Fitting an antibody Fv to the toxin RelE

How does an antibody grip a surface that mixes exposed rings, charges of both signs and a glycine-rich loop? Rings need shelter from water, while charges and backbone groups need new partners if they are to give water up. That is the problem posed by this site on RelE, the toxin of the RelE/RelB toxin-antitoxin system of Pseudomonadota.

The target sequence: MLTTITELPEYIKRADSLLTDFERRAVIDYLAEHPLAGDVMEGTGGIRKLRWGRGSKGKSGGVRVIYYYHDQRIPLYLLTMFGKGERANLSKADRNALSRLVSILVRTALEVNHG

The starting Fv: VH: QVQLVQSGAEVKKPGASVKVSCKGSGYKIKFYAIHWVRQAPGQRLEWIGEIFALYGSRKYNQKFKGRVTLTVDISASTAYMELSSLRSEDTAVYYCARDSDMASDRYDLEIWGQGTLVTVSS VL: DVVMTQSPLSLPVTPGEPASISCRSSQSLEDSTGNSLLNWYLQKPGQSPQLLIYGASNRESGVPDRFSGSGSGTDFTLKISRVEAEDVGVYYCMQDGEDSATFGQGTKVEIK

Folding the sequences together gives this model.
């Protein structure tokens, strides 16, 4: 069973700025096969950070993909993205806001699947 | 676990071609760059090139450009290196090696095949 | 093209003593975030090369802590704090750049 992947609005905005169309598809293809690849960010209830190299020369220009994966019952949510050199991590406030958003998304998705 | 198993030794005459296979197991070949490296008897390691199936990209050491072709069969999880117009100087052990996971900040030859001896003699 | 130069090319050592291998590149190997794209490999007799150190200073999983790497820019060093018999072989530094990769000449470490 393949993992369903949903891009949220902030992710789309960042990906349009940071990645080519090929690279966007490559991230999705990779996470569909490796949904647990990213490291869990401490204090977020399971939000993950995936280190991602760019295209033919990702060694100097990679990105960090922020996403949530619960299990196969609900989509993998692509939350946001930032450049490798832009920052090391999200602020505590950003992590808390994303954690709240994820809680709503999961609750909503489980209610739909259950119903 | 993760392994690269190469095809067996080859003996070739000058002017012929050789195609070495590198079968991967335990991972999805599409998401990793595969490098080829050779070592002539008593000599240093020499990088030949790399292929990254996800991006359809190939990079070659200029020394071999025009004589080497790198390909990947994703469904068979196998990379290939074909070297044409063989010369006695091409006698070497040929290695495939997998780059680290593209989802890491690493760029290194983490996993190596066992090597394939290609002997070019008249 | 990046030229990689190792020294010494031959390094006889007494078991239990330290060893040090130098690697110089013709260009800086730093990426945009300050990471060094410099790796060290060991090829033991009759074996495929194996990764020891990546990013100039990070030990690969399973590599003993007697191996350490250091350096940045164009000058790099691999040290073995106490050489053991199993450490014999040829040590290679390697740059892994955007367009190509290059190995050093190799340093043959032998017991004696």
């Amino acid at each position: 069973m393949l993992t369903t992947i949903t891009e949220l609005p902030e992710y789309i905005k960042r990906a349009d700025s940071l990645l080519t169309d090929f690279e966007r598809r490559a991230v999705i293809d990779y996470l569909a096969e490796h949904p647990l690849a990213g490291d869990v960010m401490e204090g977020t209830g399971g939000i993950r950070k995936l280190r991602w190299g760019r295209g033919s020369k990702g060694k100097s220009g990679g990105v960090r993909v922020i996403y949530y994966y619960h299990d196969q019952r609900i989509p993998l949510y692509l939350l946001t993205m930032f450049g490798k050199g832009e920052r090391a991590n999200l602020s505590k406030a950003d992590r808390n806001a994303l954690s709240r958003l994820v809680s709503i998304l999961v609750r909503t998705a489980l209610e739909v699947n259950h119903g | 676990q993760v392994q690269l198993v190469q095809s067996g030794a080859e003996v070739k005459k000058p002017g012929a071609s050789v195609k070495v296979s590198c079968k991967g197991s335990g991972y999805k070949i599409k998401f990793y760059a595969i490098h080829w490296v050779r070592q002539a008897p008593g000599q240093r390691l020499e990088w030949i090139g790399e292929i990254f199936a996800l991006y359809g990209s190939r990079k070659y050491n200029q020394k071999f450009k025009g004589r080497v072709t790198l390909t990947v069969d994703i469904s068979a999880s196998t990379a290939y290196m074909e070297l044409s117009s063989l010369r006695s100087e091409d006698t070497a052990v040929y290695y495939c090696a997998r780059d680290s996971d593209m989802a890491s900040d690493r760029y290194d030859l983490e996993i190596w095949g066992q090597g394939t001896l290609v002997t070019v003699s008249s | 093209d990046v030229v990689m130069t190792q020294s010494p090319l031959s390094l006889p050592v007494t078991p239990g003593e330290p060893a040090s291998i130098s690697c110089r590149s013709s260009q800086s190997l730093e990426d945009s975030t300050g990471n060094s794209l410099l790796n060290w490999y060991l090829q033991k007799p009759g074996q495929s090369p194996q990764l020891l150190i990546y990013g100039a200073s990070n030990r690969e999983s399973g590599v003993p802590d007697r191996f350490s790497g250091s350096g940045s820019g164009t000058d790099f060093t691999l040290k073995i704090s106490r050489v053991e018999a199993e450490d014999v072989g040829v040590y290679y530094c390697m740059q892994d750049g955007e367009d190509s990769a290059t190995f050093g000449q190799g340093t043959k470490v032998e017991i004696k």

Every structure and binding outcome here is a computer prediction, not a measurement. Residues are numbered sequentially along each chain, without an antibody numbering scheme. Antibody residues are marked heavy or light, and the baseline is the best design so far.

Light E98, in CDR-L3, hydrogen-bonds to target S60. Is predicted binding increased, decreased or unchanged by light E98Y? Decreased. The variant has no reliable pose, so its contacts cannot explain the drop.

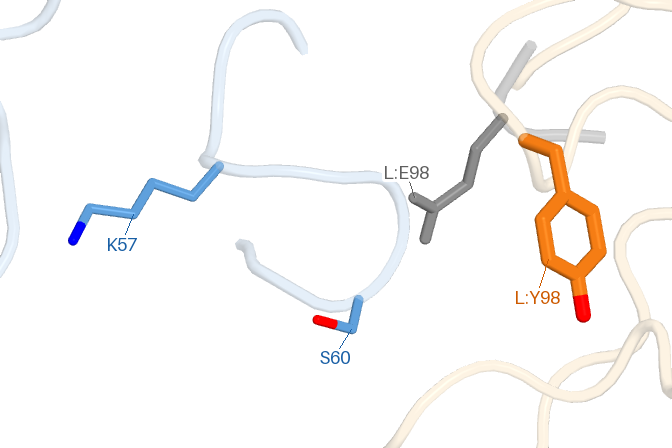
Light E98Y near target K57 and S60, with the old side chain gray, the new one orange and target residues blue. These views use one predicted model apiece and draw its polar contacts as dashes; the text follows the consensus of the predictions, so the two can differ.

Heavy D105, in CDR-H3, forms salt bridges with target R51 and R64, while light D96, in CDR-L3, holds target K59 by a salt bridge and a backbone hydrogen bond. What happens to predicted affinity with heavy D105V + light D96N? It falls. The new contacts are uncertain. Removing two acids that face basic residues is a likely cause, though their shares cannot be separated.

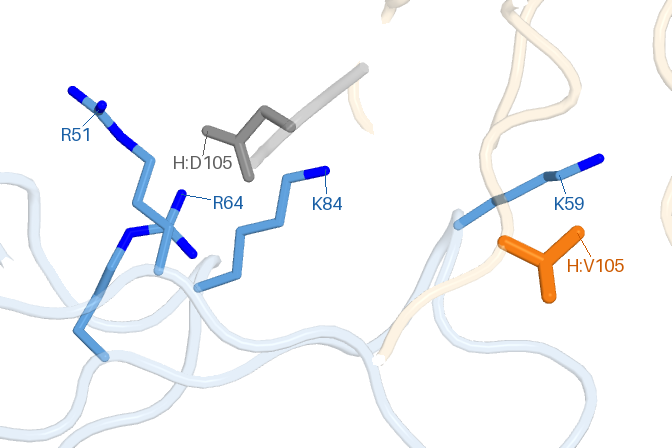
Heavy D105V, laid onto the earlier design's pose, with target R51, K59, R64 and K84.

In CDR-H3, heavy M102 rests against target W52, and heavy Y107 against target K59. Where does heavy M102F + Y107D rank in predicted binding? Below the baseline. No dependable pose emerges. Aspartate may be too short to replace the ring along target K59, but either mutation could be responsible.

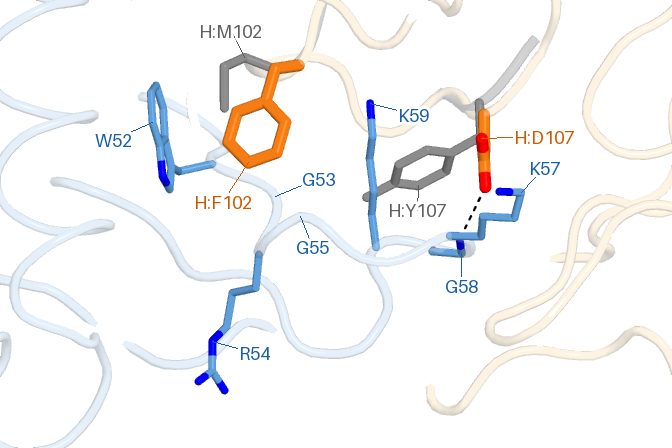
Heavy M102F + Y107D with target W52, G53, R54 and K59.

Light G97 hydrogen-bonds through its backbone to target K59. Does light G97I increase modelled binding, decrease it or leave it unchanged? It is essentially unchanged, and glycine stays. The isoleucine finds no lasting contact. Light E98 loses its bond to target S60 while heavy Y107 gains one to the backbone of target G53, changes that may offset each other.

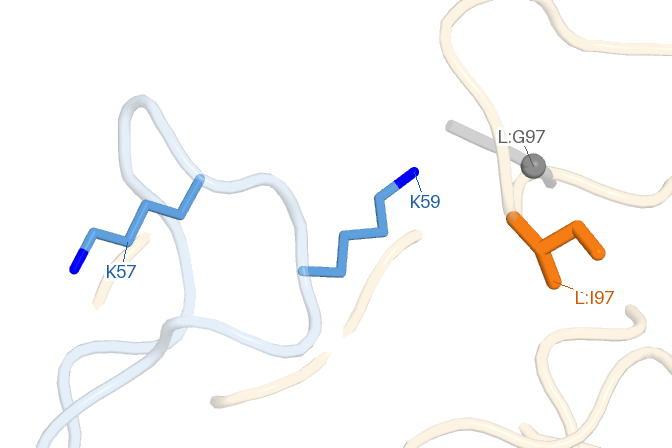
Light G97I near target K57 and K59.

What happens to predicted affinity when light E98F replaces the glutamate that bonds to target S60? It holds steady, and the baseline stands. Phenylalanine makes no consistent contact, which suggests that this hydrogen bond is dispensable. The contacts do not explain why the similar tyrosine fares worse.

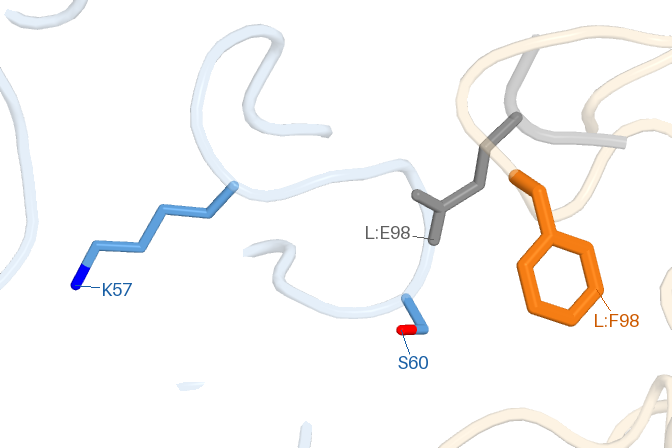
Light E98F near target K57 and S60.

Heavy Y107 lies against target K59, and light S32, in CDR-L1, bonds to the backbone of target S60. How does heavy Y107Q + light S32Y rank in computed binding? Below the baseline. The complex cannot be placed with confidence. Losing a ring at heavy 107 or crowding the target loop at light 32 could each contribute.

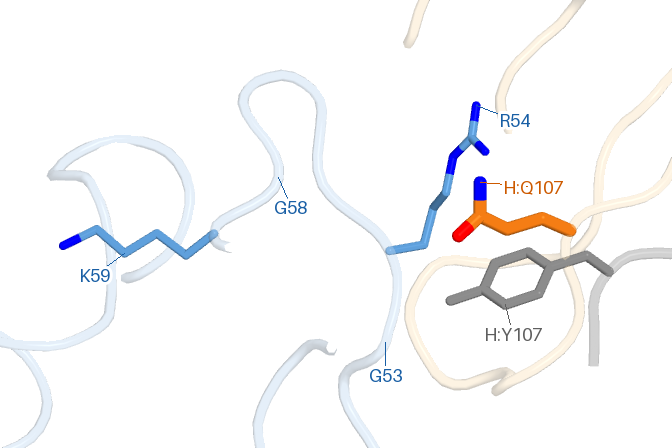
Heavy Y107Q with target G53, R54, G58 and K59.

Light D96 meets target K59 with both its charge and its backbone. Is predicted binding increased, decreased or unchanged by light D96E? Increased, and this becomes the baseline. Glutamate keeps the salt bridge and lies against the lysine, though the backbone hydrogen bond goes. Its extra methylene may give a better reach in this setting without sacrificing charge.

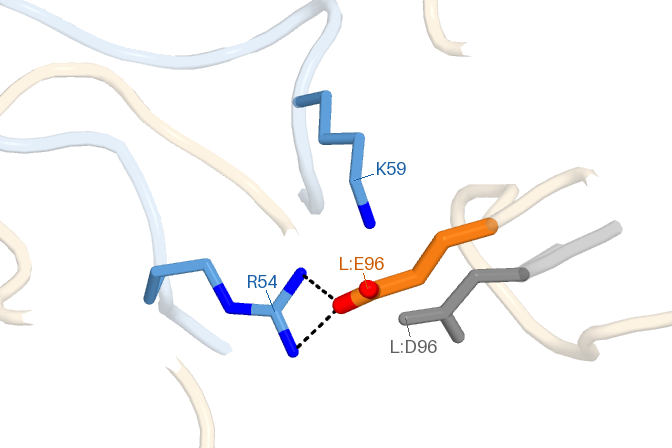
Light D96E with target R54 and K59.

Heavy D105 sits against target R51 and pairs with both it and target R64. What does heavy D105L do to expected affinity? Affinity falls. There is no trustworthy pose to inspect, but leucine cannot balance two arginines. The acid probably matters, which also fits the earlier variant containing heavy D105V.

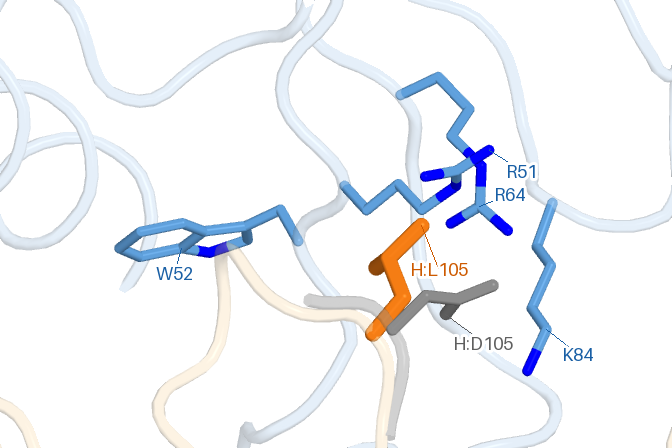
Heavy D105L, laid onto the earlier design's pose, with target R51, W52, R64 and K84.

Where does heavy Y107H, which changes the ring lying on target K59, rank in predicted binding? Level with the baseline, so tyrosine stays. Histidine touches target R54 and K59 and bonds to the backbones of target G53 and K59. Heavy S104 gains a backbone bond with target R51, while light E98 loses its bond to target S60. Another polar ring can apparently do much the same job.

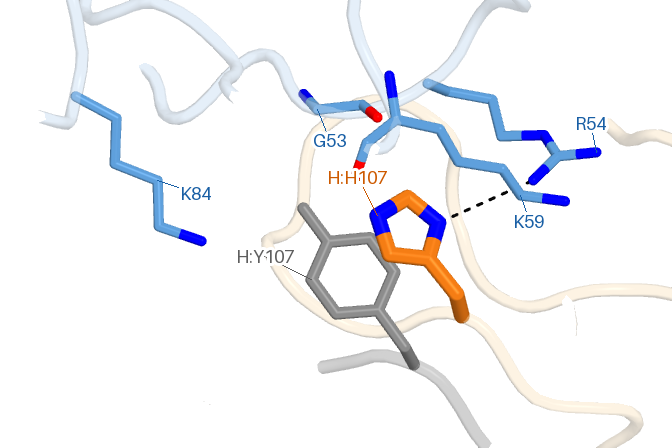
Heavy Y107H with target G53, R54, K59 and K84.

Heavy M102 leans on target W52. Is computed binding increased, decreased or unchanged by heavy M102F alone? Increased, and the mutation is carried forward. Phenylalanine contacts target W52 and R54 and makes a backbone-to-backbone hydrogen bond with target G53. Heavy Y55 now reaches target S56, and heavy Y107 bonds to target K84 and the G53 backbone, although heavy F31 leaves target D29. A flat, rigid ring probably suits the tryptophan and arginine better than flexible methionine does. This points to heavy Y107D as the liability in the earlier pair, though the baseline has since changed.

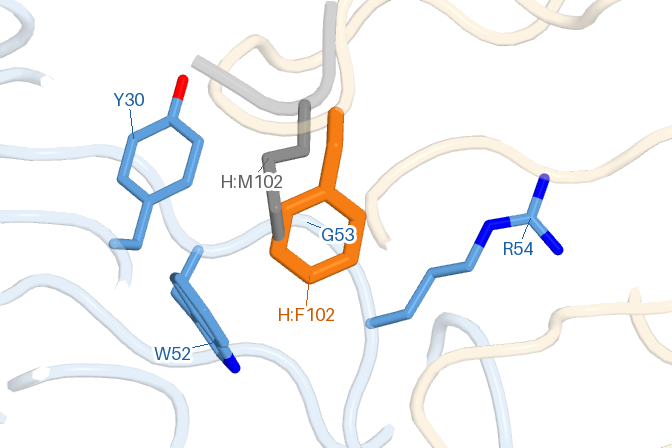
Heavy M102F with target Y30, W52, G53 and R54.

Heavy E50, in CDR-H2, now forms a salt bridge with target R54, and heavy F102 engages target W52, G53 and R54. What happens to predicted affinity with heavy E50Y + F102R? It falls sharply. The variant settles into no clear pose. Removing an acid and adding a positive charge near target R54 may cause repulsion, but neither mutation is tested alone.

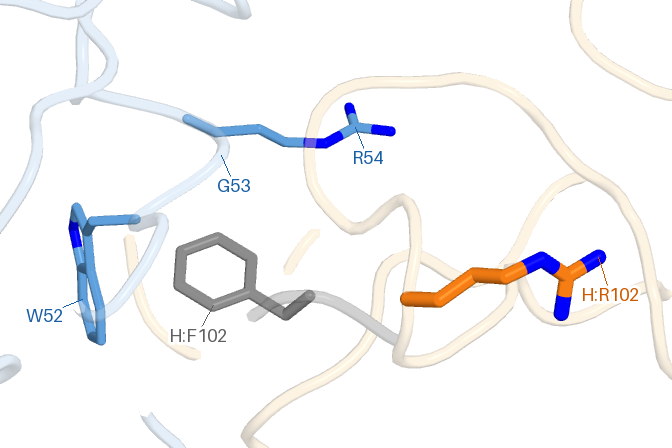
Heavy F102R, laid onto the earlier design's pose, with target W52, G53 and R54.

Heavy F31, in CDR-H1, rests on Y30 of the target helix. How does heavy F31W rank in modelled binding? Above the baseline, which it replaces. Tryptophan covers target D29 and Y30 and hydrogen-bonds to target E33, while heavy L54 trades contact with target W52 for F22. The indole likely helps by offering both a broader face and an NH donor to this partly acidic helix.

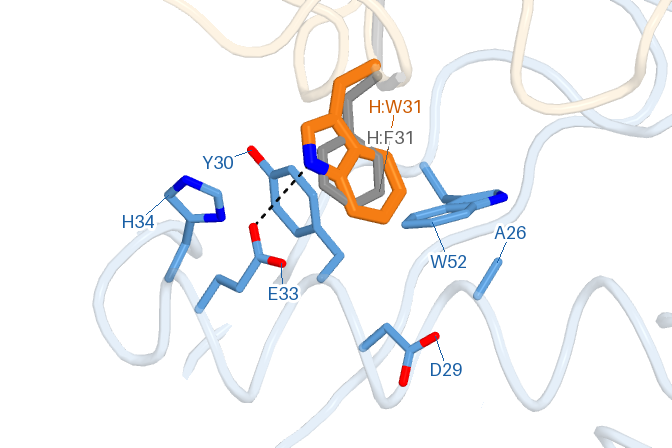
Heavy F31W with target A26, D29, Y30, E33, H34 and W52.

In this baseline, light E96 forms salt bridges with target R54 and K59. Does the reversal, light E96D, increase predicted binding, decrease it or leave it unchanged? It is about unchanged, and glutamate stays. Aspartate bridges only to target K59 but regains the backbone bond to it. The earlier advantage of the longer acid seems to depend on the surrounding interface.

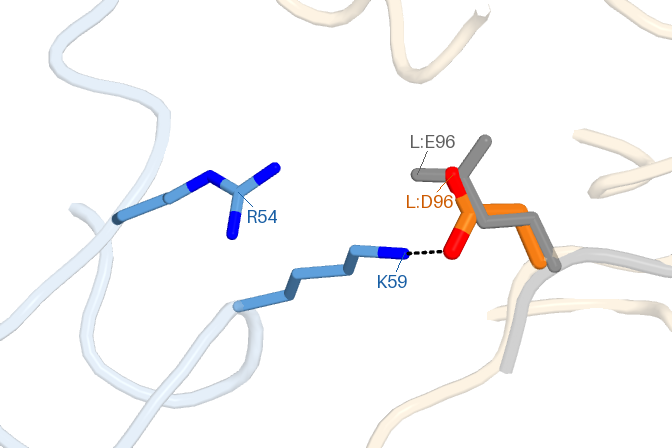
Light E96D with target R54 and K59.

Heavy F52, in CDR-H2, lies against target R54, and heavy F102 currently contacts target W52. What happens to expected affinity with heavy F52Y + F102Y? It rises, and both mutations are kept. Heavy Y52 touches target R54 and G58, while heavy Y102 contacts target W52 and R54 and bonds backbone to backbone with target G53. Heavy W31 reaches target W52, and heavy S57 and heavy K59 bond to the backbones of target S56 and K57, respectively. In exchange, target R54 loses its salt bridge with heavy E50 and its packing with heavy Y55, and heavy K28 no longer packs against target E33. Neither new hydroxyl shows a hydrogen bond to the target, so the pair may act by subtly reseating the loops. Neither mutation can take the credit alone.

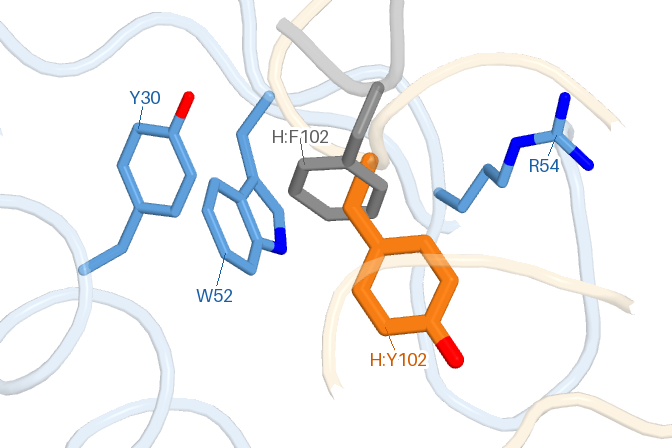
Heavy F102Y with target Y30, W52 and R54.

The best design overall carries heavy F31W + F52Y + M102Y with light D96E. It ranks far above the start in predicted binding, and its interface is modelled with confidence.

Its sequence: VH: QVQLVQSGAEVKKPGASVKVSCKGSGYKIKWYAIHWVRQAPGQRLEWIGEIYALYGSRKYNQKFKGRVTLTVDISASTAYMELSSLRSEDTAVYYCARDSDYASDRYDLEIWGQGTLVTVSS VL: DVVMTQSPLSLPVTPGEPASISCRSSQSLEDSTGNSLLNWYLQKPGQSPQLLIYGASNRESGVPDRFSGSGSGTDFTLKISRVEAEDVGVYYCMQEGEDSATFGQGTKVEIK

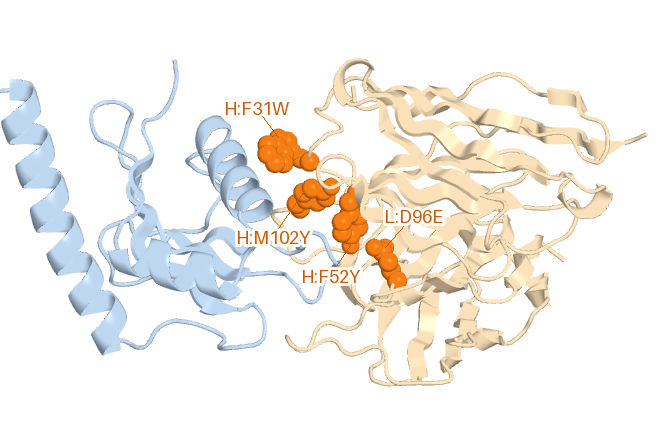
The whole final complex, with the target pale blue, the antibody pale orange and side chains that differ from the start as orange spheres.

What, then, does RelE want from a binder? The predictions favor aromatic side chains on the heavy chain: tryptophan at 31 against target D29, Y30 and E33, and a ring at 102 against target W52 and R54, best as tyrosine together with heavy Y52. A polar ring, tyrosine or histidine, suits heavy 107 beside target K59. Heavy L54 and Y55 cover the target helix near F22, though neither is varied.

They also favor acids facing the target's basic residues: aspartate at heavy 105 near target R51 and R64, and either acid at light 96 for target K59. Heavy D99 and light D31, both untested, pair with target R54 and K84, respectively. Extra hydrophobic bulk at light 97 or 98 brings no predicted gain, and tyrosine at light 98 is a setback. The predictions argue against a hydrophobic residue at heavy 105 and, on the evidence of paired mutations only, against losing the ring at heavy 107 or making the surroundings of target R54 more positive.